# Mutating an antibody Fv against a transglycosylase SLT domain

The most distinctive residue of this site is a proline set in a helix, where its ring offers a rigid, nonpolar surface among charged neighbours. The target is the transglycosylase SLT domain-containing protein from Paracidovorax wautersii, and the binder is an antibody Fv. All structures and binding effects here are computed predictions, with nothing measured at the bench.

Target sequence: MVTQNALSADADQCIAAAAQYHRVNAEVLRSILNIESGFKPGTVSKNTDQSIDVGMGGTNSIHFPELAKFGITPQHLLAPCNSIFTTAWLLGRAVRRHGESWYGYAAFHSTTPYFNSRYQILIHNDLVRRGRKNGTLISVPPLKAP

Starting Fv: VH: DVQLQESGPSLVKPSQTLSLTCSVTGDSIEDERWSWIRKFPGNRLEYMGYVKDEDDILYNPSLKSRISITRDTSKNQYYLDLNSVTTEDTATYYCANYKGNYWGQGTLVTVSA VL: DIVLTQSPATLSVTPGNSVSLSCRASQSILILLHWYQQKSHESPRLLIKFADDLESGIPSRFSGSGSGTDFTLSINSVETEDFGMYFCQQTDNFPTTFGGGTKLEIK

In silico complex, binder last:
Amino acid sequence: MVTQNALSADADQCIAAAAQYHRVNAEVLRSILNIESGFKPGTVSKNTDQSIDVGMGGTNSIHFPELAKFGITPQHLLAPCNSIFTTAWLLGRAVRRHGESWYGYAAFHSTTPYFNSRYQILIHNDLVRRGRKNGTLISVPPLKAP
Amino acid sequence: DVQLQESGPSLVKPSQTLSLTCSVTGDSIEDERWSWIRKFPGNRLEYMGYVKDEDDILYNPSLKSRISITRDTSKNQYYLDLNSVTTEDTATYYCANYKGNYWGQGTLVTVSA
Amino acid sequence: DIVLTQSPATLSVTPGNSVSLSCRASQSILILLHWYQQKSHESPRLLIKFADDLESGIPSRFSGSGSGTDFTLSINSVETEDFGMYFCQQTDNFPTTFGGGTKLEIK
């Protein structure tokens, strides 16, 4: 898949290692990284709710105090592998808390029903585009203005 | 609209525990991080810590053994306990959400013999 | 802890003129720098978050810029209600810390 471009061999190794270490589905992890940044390291994005996302995995600023308990700063998230491992850790926590299910995977992003369902569609569509899931693309519901 | 109001004693003796209450109206406290910040004489601000739930609490290391921040969702209140106070703890104490866009009015607490 | 150094300590300005306030971090904090205003006998009021994102309800004469270690709060055409203390805050590293403040006063 030529459109999956931009992912380096180093990032692939980090995805595999992080998925193994945190016991998460590597294809879901890869989808999240693509959805959040298109695999672009060093990304800093502002959200409509006036939070920010940092790094390849789009780690939201709501998590920064929790990451601080482990000595992880937003600066660390600019490095690809650090962001990938942090993303895997957050995904694993979401799955442990909410179940190994589409809801649980999308709980990485949100536990609010509307946004969770929307994120499930984003993961589904990414997997279908990458040939990792059979199906057709589903129309993505709009973000609601704050 | 969300409003925060601090309450508690204005005078505390050294070695006692300073206990403050923040009452929140206009929204539930359940899904957000709620902070205590203090301002010393001379305009120095210090972040003390926050509470959200049993698994998401963080305290300034400078206060680690003396501070406890707790909540009661049925009353929509959260609390500060600061043990073993000294005159160095004299400050105006504020409650605020972690994002910093809602603050209480502040309450001056003087620690004096 | 990350130290935020604000300068100048006091800034005197005639209403109608523009000013800039500086906040310098002891290490890079990306854009995790926020600005507060505090007038006498009031609580802090959030003005700007994430270096340049204006908080809802704050007048457009306030703006922020910078990333990394050097940050600026600008007030275009200062009004009389703008006099007071201004603090920067970082949320890159815990404990979150505040600068020492800049007093904006009438010239």

Numbering runs sequentially along each chain. Binder residues carry a VH or VL label, and the rest belong to the target. The starting Fv, which has no reliably modelled binding position, is the current lead to begin with.

## Design 1: VH L58M

VH Leu58 in CDR-H2, with no assignable contacts yet, becomes a more flexible methionine. The result is a poorer predicted binder, and the mutation is dropped. Neither version settles on the target, so contacts cannot explain the difference.

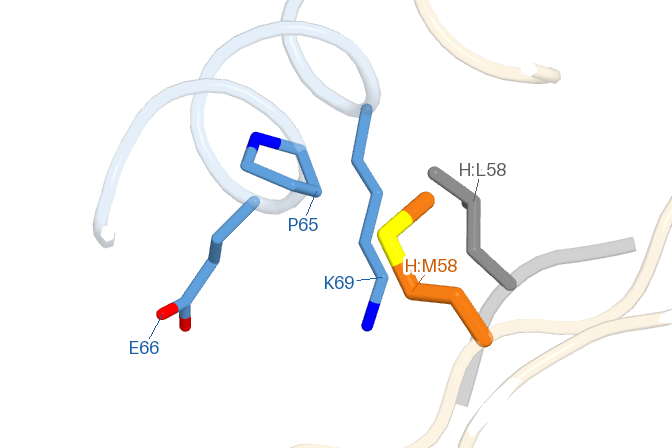
VH L58M with target Pro65, Glu66 and Lys69, showing the old side chain in gray, the new one in orange and target residues in blue. These views use one predicted model apiece and draw its polar contacts as dashes; the discussion ignores those that don't recur across predictions.

## Design 2: VH D55M + VL D92G

Two aspartates are replaced, in CDR-H2 and CDR-L3, and neither has a known partner. The modelled interaction gets stronger, making this the current lead.

The Fv now takes a defined position. VL Gly92 grazes Pro74, while VH Met55 has no consistent contact. Shedding negative charge may help the loops settle, but the two effects cannot be separated.

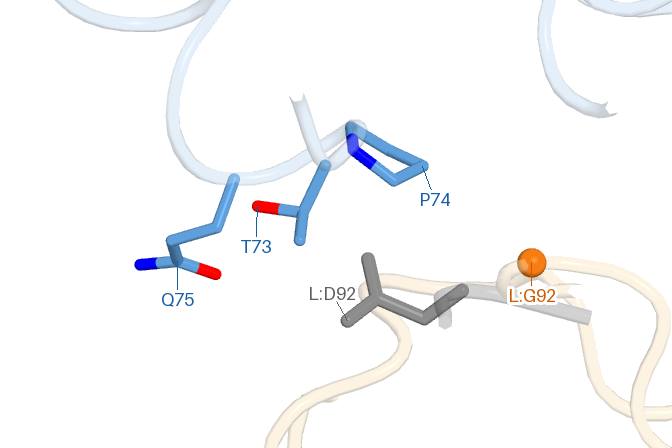
VL D92G with target Thr73, Pro74 and Gln75.

## Design 3: VH L58M + VL I31L + VL D52G

In the current lead, VH Leu58 rests against Pro65. VL Ile31 in CDR-L1 lies against Val44, Lys46 and Ile52 on the target's strands, and VL Asp52 in CDR-L2 forms a salt bridge with Lys46.

This is a much poorer predicted binder, with no dependable placement, and it is discarded. Glycine cannot pair with the lysine, and leucine branches differently from isoleucine. Either could plausibly loosen the hold on the strands, and the VH mutation may contribute too.

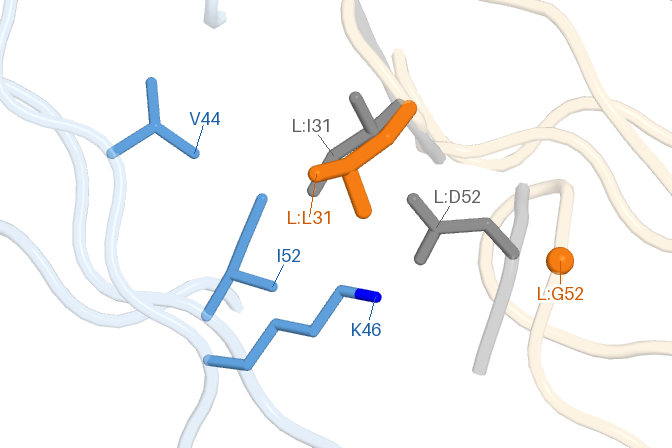
VL I31L + VL D52G with target Val44, Lys46 and Ile52.

## Design 4: VH R33Y + VH L58A + VL G92D

VH Arg33 in CDR-H1 lies against Ile62 and hydrogen-bonds to its backbone. VH Leu58 contacts Pro65, and VL Gly92 just reaches Pro74.

The modelled interaction gets far weaker and the binding position becomes uncertain, so the current lead stays. Trimming leucine to alanine removes nonpolar surface beside Pro65, a possible cause, though no single mutation can be blamed.

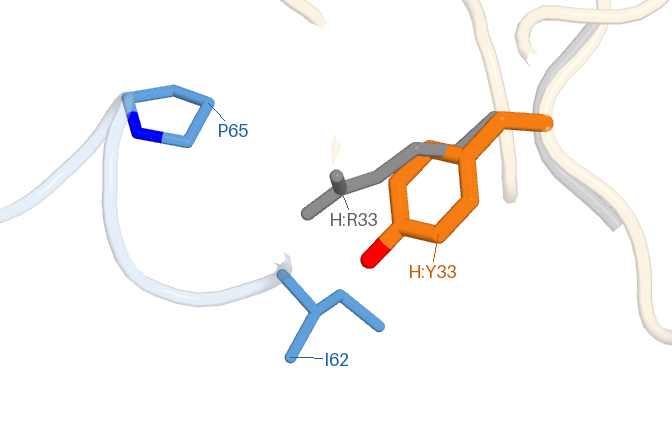
VH R33Y, laid onto the earlier design's pose, with target Ile62 and Pro65.

## Design 5: VL L32V

VL Leu32 in CDR-L1, which touches Ile52, Phe64 and Pro74, is shortened by one carbon. A better predicted binder results and becomes the current lead.

Valine keeps Phe64 and Pro74 but gives up Ile52. Elsewhere, VL Phe50 meets Ser61, VH Tyr98 meets Pro65, and the VH Ile57 backbone hydrogen-bonds to Lys69. VH Leu58 leaves Pro65, and VL Ile31 leaves Lys46. The smaller side chain probably lets the whole Fv reseat, which would explain changes so far from the mutation.

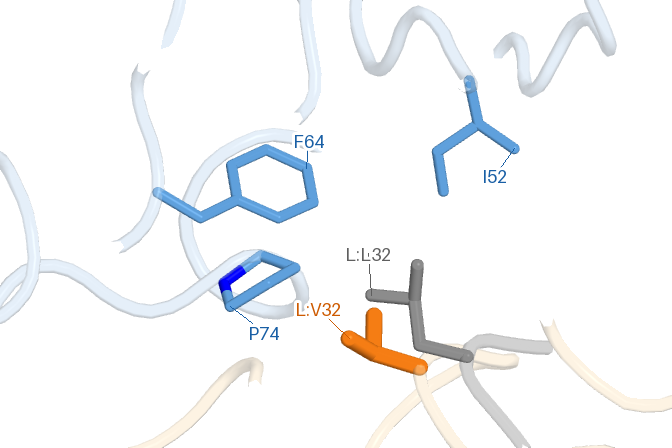
VL L32V with target Ile52, Phe64 and Pro74.

## Design 6: VH D56N

VH Asp56 in CDR-H2 only brushes Lys69, and asparagine keeps its size while removing its charge. The modelled interaction gets much weaker, so the aspartate stays.

The variant has no trustworthy placement. So light a contact hardly explains this, but attraction between the carboxylate and Lys69 may matter even without close packing.

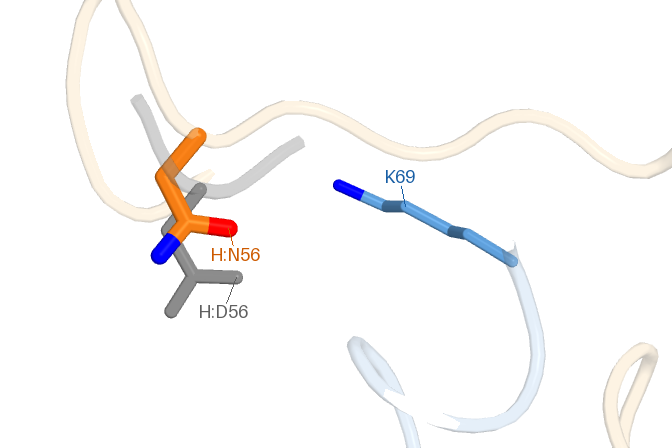
VH D56N, laid onto the earlier design's pose, with target Lys69.

## Design 7: VH Y50I + VH L58K + VL F94Y

All three original residues lie along one target helix: VH Tyr50 of CDR-H2 against Pro65, VH Leu58 against Lys69, and VL Phe94 of CDR-L3 against Ala68.

The combination is a far poorer predicted binder that finds no settled position, and it is set aside. Aromatic rings stack well on proline, so losing the tyrosine may be costly. A lysine beside Lys69 could also be repelled.

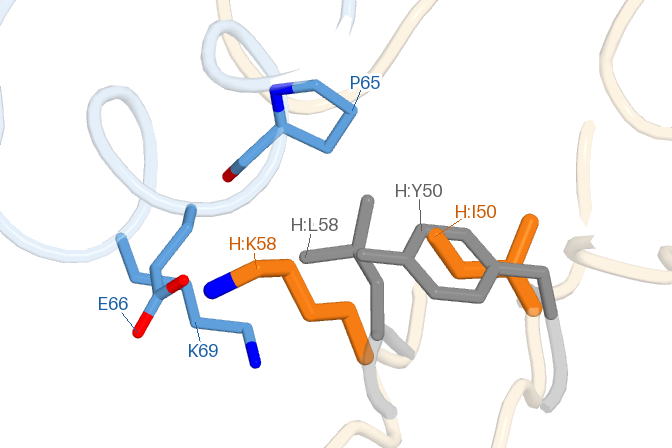
VH L58K + VH Y50I, laid onto the earlier design's pose, with target Pro65, Glu66 and Lys69.

## Design 8: VL S28D + VL L30F + VL F94P

In CDR-L1, VL Ser28 hydrogen-bonds to Gln75, and VL Leu30 nestles among Val44, Val54, Pro74 and Leu78. VL Phe94 contacts Ala68.

With these mutations the modelled interaction gets far weaker and loses its defined position, leaving the current lead in place. Phenylalanine may be too bulky for the nonpolar patch, aspartate may disturb the Gln75 bond, and proline may bend CDR-L3.

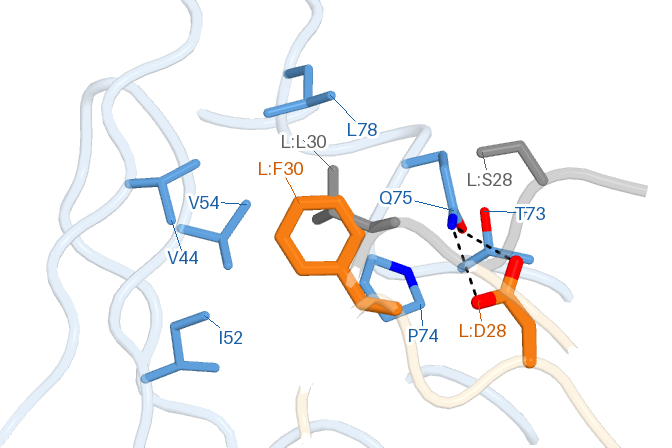
VL L30F + VL S28D with target Val44, Ile52, Val54, Thr73, Pro74, Gln75 and Leu78.

## Design 9: VH R33Y + VL D53S + VL E55Q

VH Arg33 bonds to the Ile62 backbone and rests on Pro65. In CDR-L2, VL Asp53 lies against Lys46 and forms a salt bridge with it, while VL Glu55 skims Gln50. This is a better predicted binder, and all three mutations join the current lead.

VH Tyr33 keeps Pro65 without the Ile62 bond, VL Ser53 only grazes Lys46, and VL Gln55 hydrogen-bonds to Gln50. VH Tyr50 gains a bond to the Pro65 backbone, VH Asp56 closes on Lys69, and the backbone bond to Lys69 passes from VH Ile57 to VH Met55. VL Leu30 loses Val54, and VL Val32 loses Phe64.

A closer fit along the helix and the glutamine pairing may outweigh the lost bonds. R33Y also appears in design 4, so its effect there likely depends on the accompanying mutations or the surrounding interface.

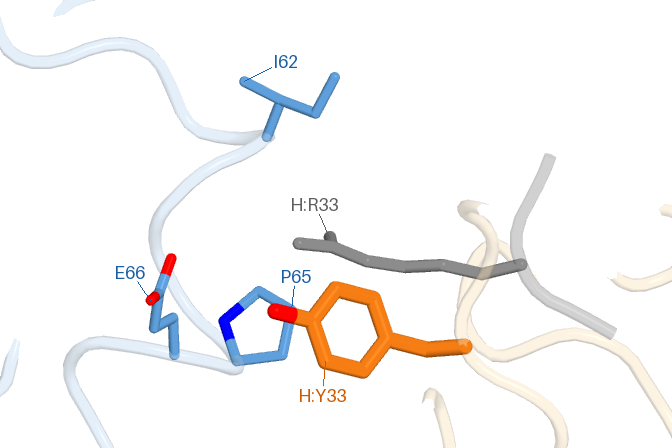
VH R33Y with target Ile62, Pro65 and Glu66.

## Design 10: VH D56Y + VH L58Y + VL F50H

VH Asp56 now has a salt bridge to Lys69, although it also sits near the like-charged Glu66. VH Leu58 touches Ala68 and Lys69. VL Phe50 in CDR-L2 covers Ile52 and Ser61, and its backbone bonds to Lys46. The modelled interaction gets weaker, and nothing is carried forward.

VH Tyr56 lies against Glu66, and VH Tyr58 finds no lasting partner. VL His50 keeps Ile52 and bonds to the Gln50 backbone, but loses Ser61 and Lys46. VL Ser53 picks up Gln50, and VL Phe94 picks up Ala68. These additions apparently fail to offset the losses, especially around Lys69.

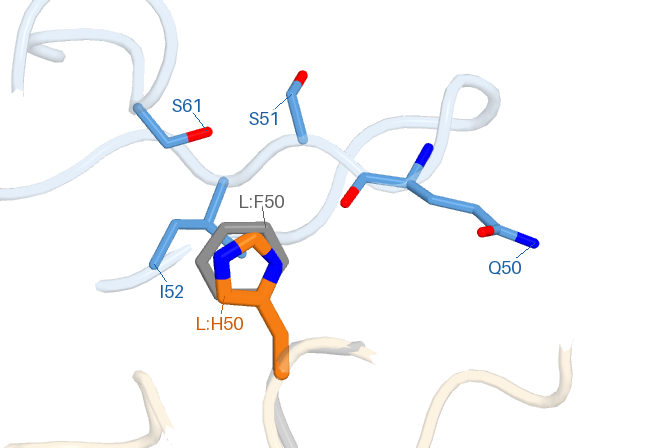
VL F50H with target Gln50, Ser51, Ile52 and Ser61.

## Design 11: VL L30I + VL G92D + VL N93G

VL Leu30 touches Pro74, Gln75 and Leu78, and VL Gly92 brushes Thr73 and Pro74. VL Asn93 rests on Thr73 and hydrogen-bonds to Gln75. The modelled interaction gets stronger, and this becomes the current lead.

VL Ile30 keeps the same partners. The restored VL Asp92 bonds to the Gln75 backbone, while VL Gly93 just skims Thr73. VH Asp56 loses its packing against Lys69 but keeps the salt bridge. Glycine may give CDR-L3 the freedom to aim the aspartate, though none of the three mutations is tested alone.

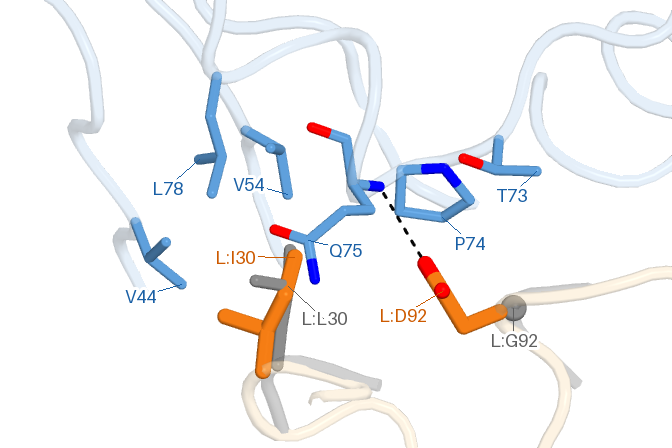
VL L30I + VL G92D with target Val44, Val54, Thr73, Pro74, Gln75 and Leu78.

## Design 12: VL F50T

The ring of VL Phe50, lying across Ile52 and Ser61, gives way to a small polar side chain. The outcome is a much poorer predicted binder with no reliable placement, so phenylalanine is retained. Threonine is probably too short to cover this surface, and here the loss traces to one mutation.

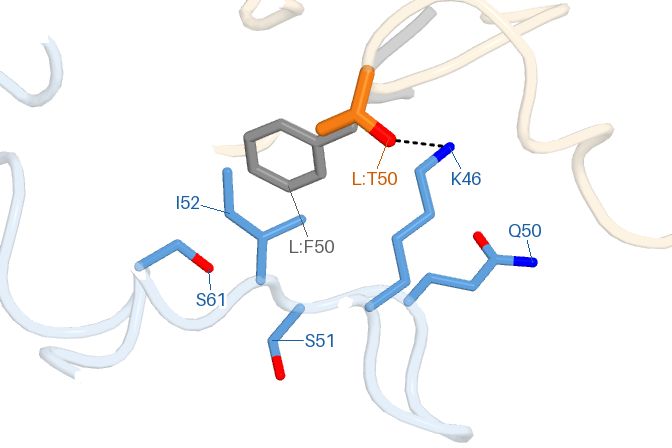
VL F50T with target Lys46, Gln50, Ser51, Ile52 and Ser61.

## Design 13: VL D52N + VL D92N + VL G93H

VL Asp52 holds its salt bridge to Lys46, VL Asp92 bonds to the Gln75 backbone, and VL Gly93 lightly meets Thr73. The modelled interaction gets far weaker, and the current lead stands.

VL Asn52 and VL Ser53 hydrogen-bond to Lys46. VL Asn92 keeps the Gln75 bond and adds Pro74, and VL His93 rests on Thr73. These contacts alone do not explain so large a drop. Neutral hydrogen bonds may be a poor substitute for the salt bridge, or histidine may constrain the loop.

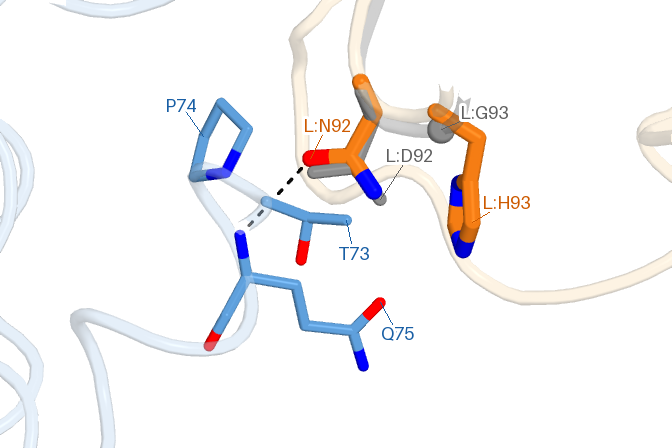
VL D92N + VL G93H with target Thr73, Pro74 and Gln75.

## Design 14: VH I57Q + VL L54T

VH Ile57 grazes Lys69, and VL Leu54 in CDR-L2 bonds to Gln50 through its backbone. The modelled interaction is essentially unchanged, so the current lead is kept.

Both new residues preserve those contacts, and VH Tyr50 and VH Asp56 add packing against Lys69. The tolerance probably arises because neither position relies much on its side chain.

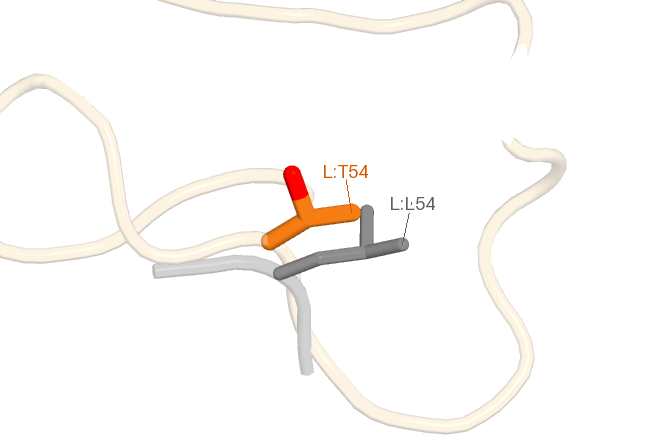
VL L54T, with no target residue close enough to be drawn.

## The resulting Fv

Design 11 is the best overall, a far better predicted binder than the start, with a confidently modelled interface. It carries VH R33Y + D55M and VL L30I + L32V + D53S + E55Q + N93G, with VL Asp92 back to its original identity.

Final sequence: VH: DVQLQESGPSLVKPSQTLSLTCSVTGDSIEDEYWSWIRKFPGNRLEYMGYVKDEMDILYNPSLKSRISITRDTSKNQYYLDLNSVTTEDTATYYCANYKGNYWGQGTLVTVSA VL: DIVLTQSPATLSVTPGNSVSLSCRASQSIIIVLHWYQQKSHESPRLLIKFADSLQSGIPSRFSGSGSGTDFTLSINSVETEDFGMYFCQQTDGFPTTFGGGTKLEIK

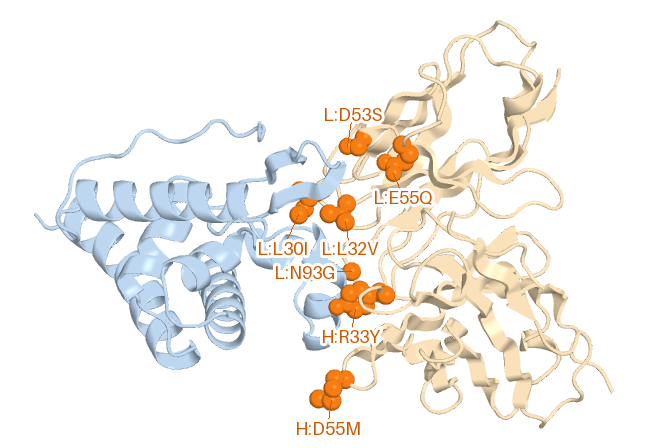
The final complex, with the target in pale blue, the binder in pale orange and side chains that differ from the start as orange spheres.

## What this target wants from a binder

On the VH side, the predictions favor aromatic rings around Pro65, supplied by VH Tyr33, Tyr50 and Tyr98. Lys69 is best served by the negative charge of VH Asp56, with VH Leu58 alongside. Every design that replaces either of those two is a poorer predicted binder.

On the VL side, they favor compact aliphatic residues at VL 30, 31 and 32 over Val44, Ile52, Pro74 and Leu78, and a large nonpolar ring at VL 50 across Ile52 and Ser61. Polar partners complete the fit: VL Asp52 for Lys46, VL Gln55 for Gln50, and VL Ser28 and Asp92 for Gln75, with glycine at VL 93.

The clearest things to avoid are neutralizing VH Asp56 and shrinking VL Phe50. Removing the charge at VL 52 or adding bulk at VL 30 also looks risky, though that evidence comes from combined mutations.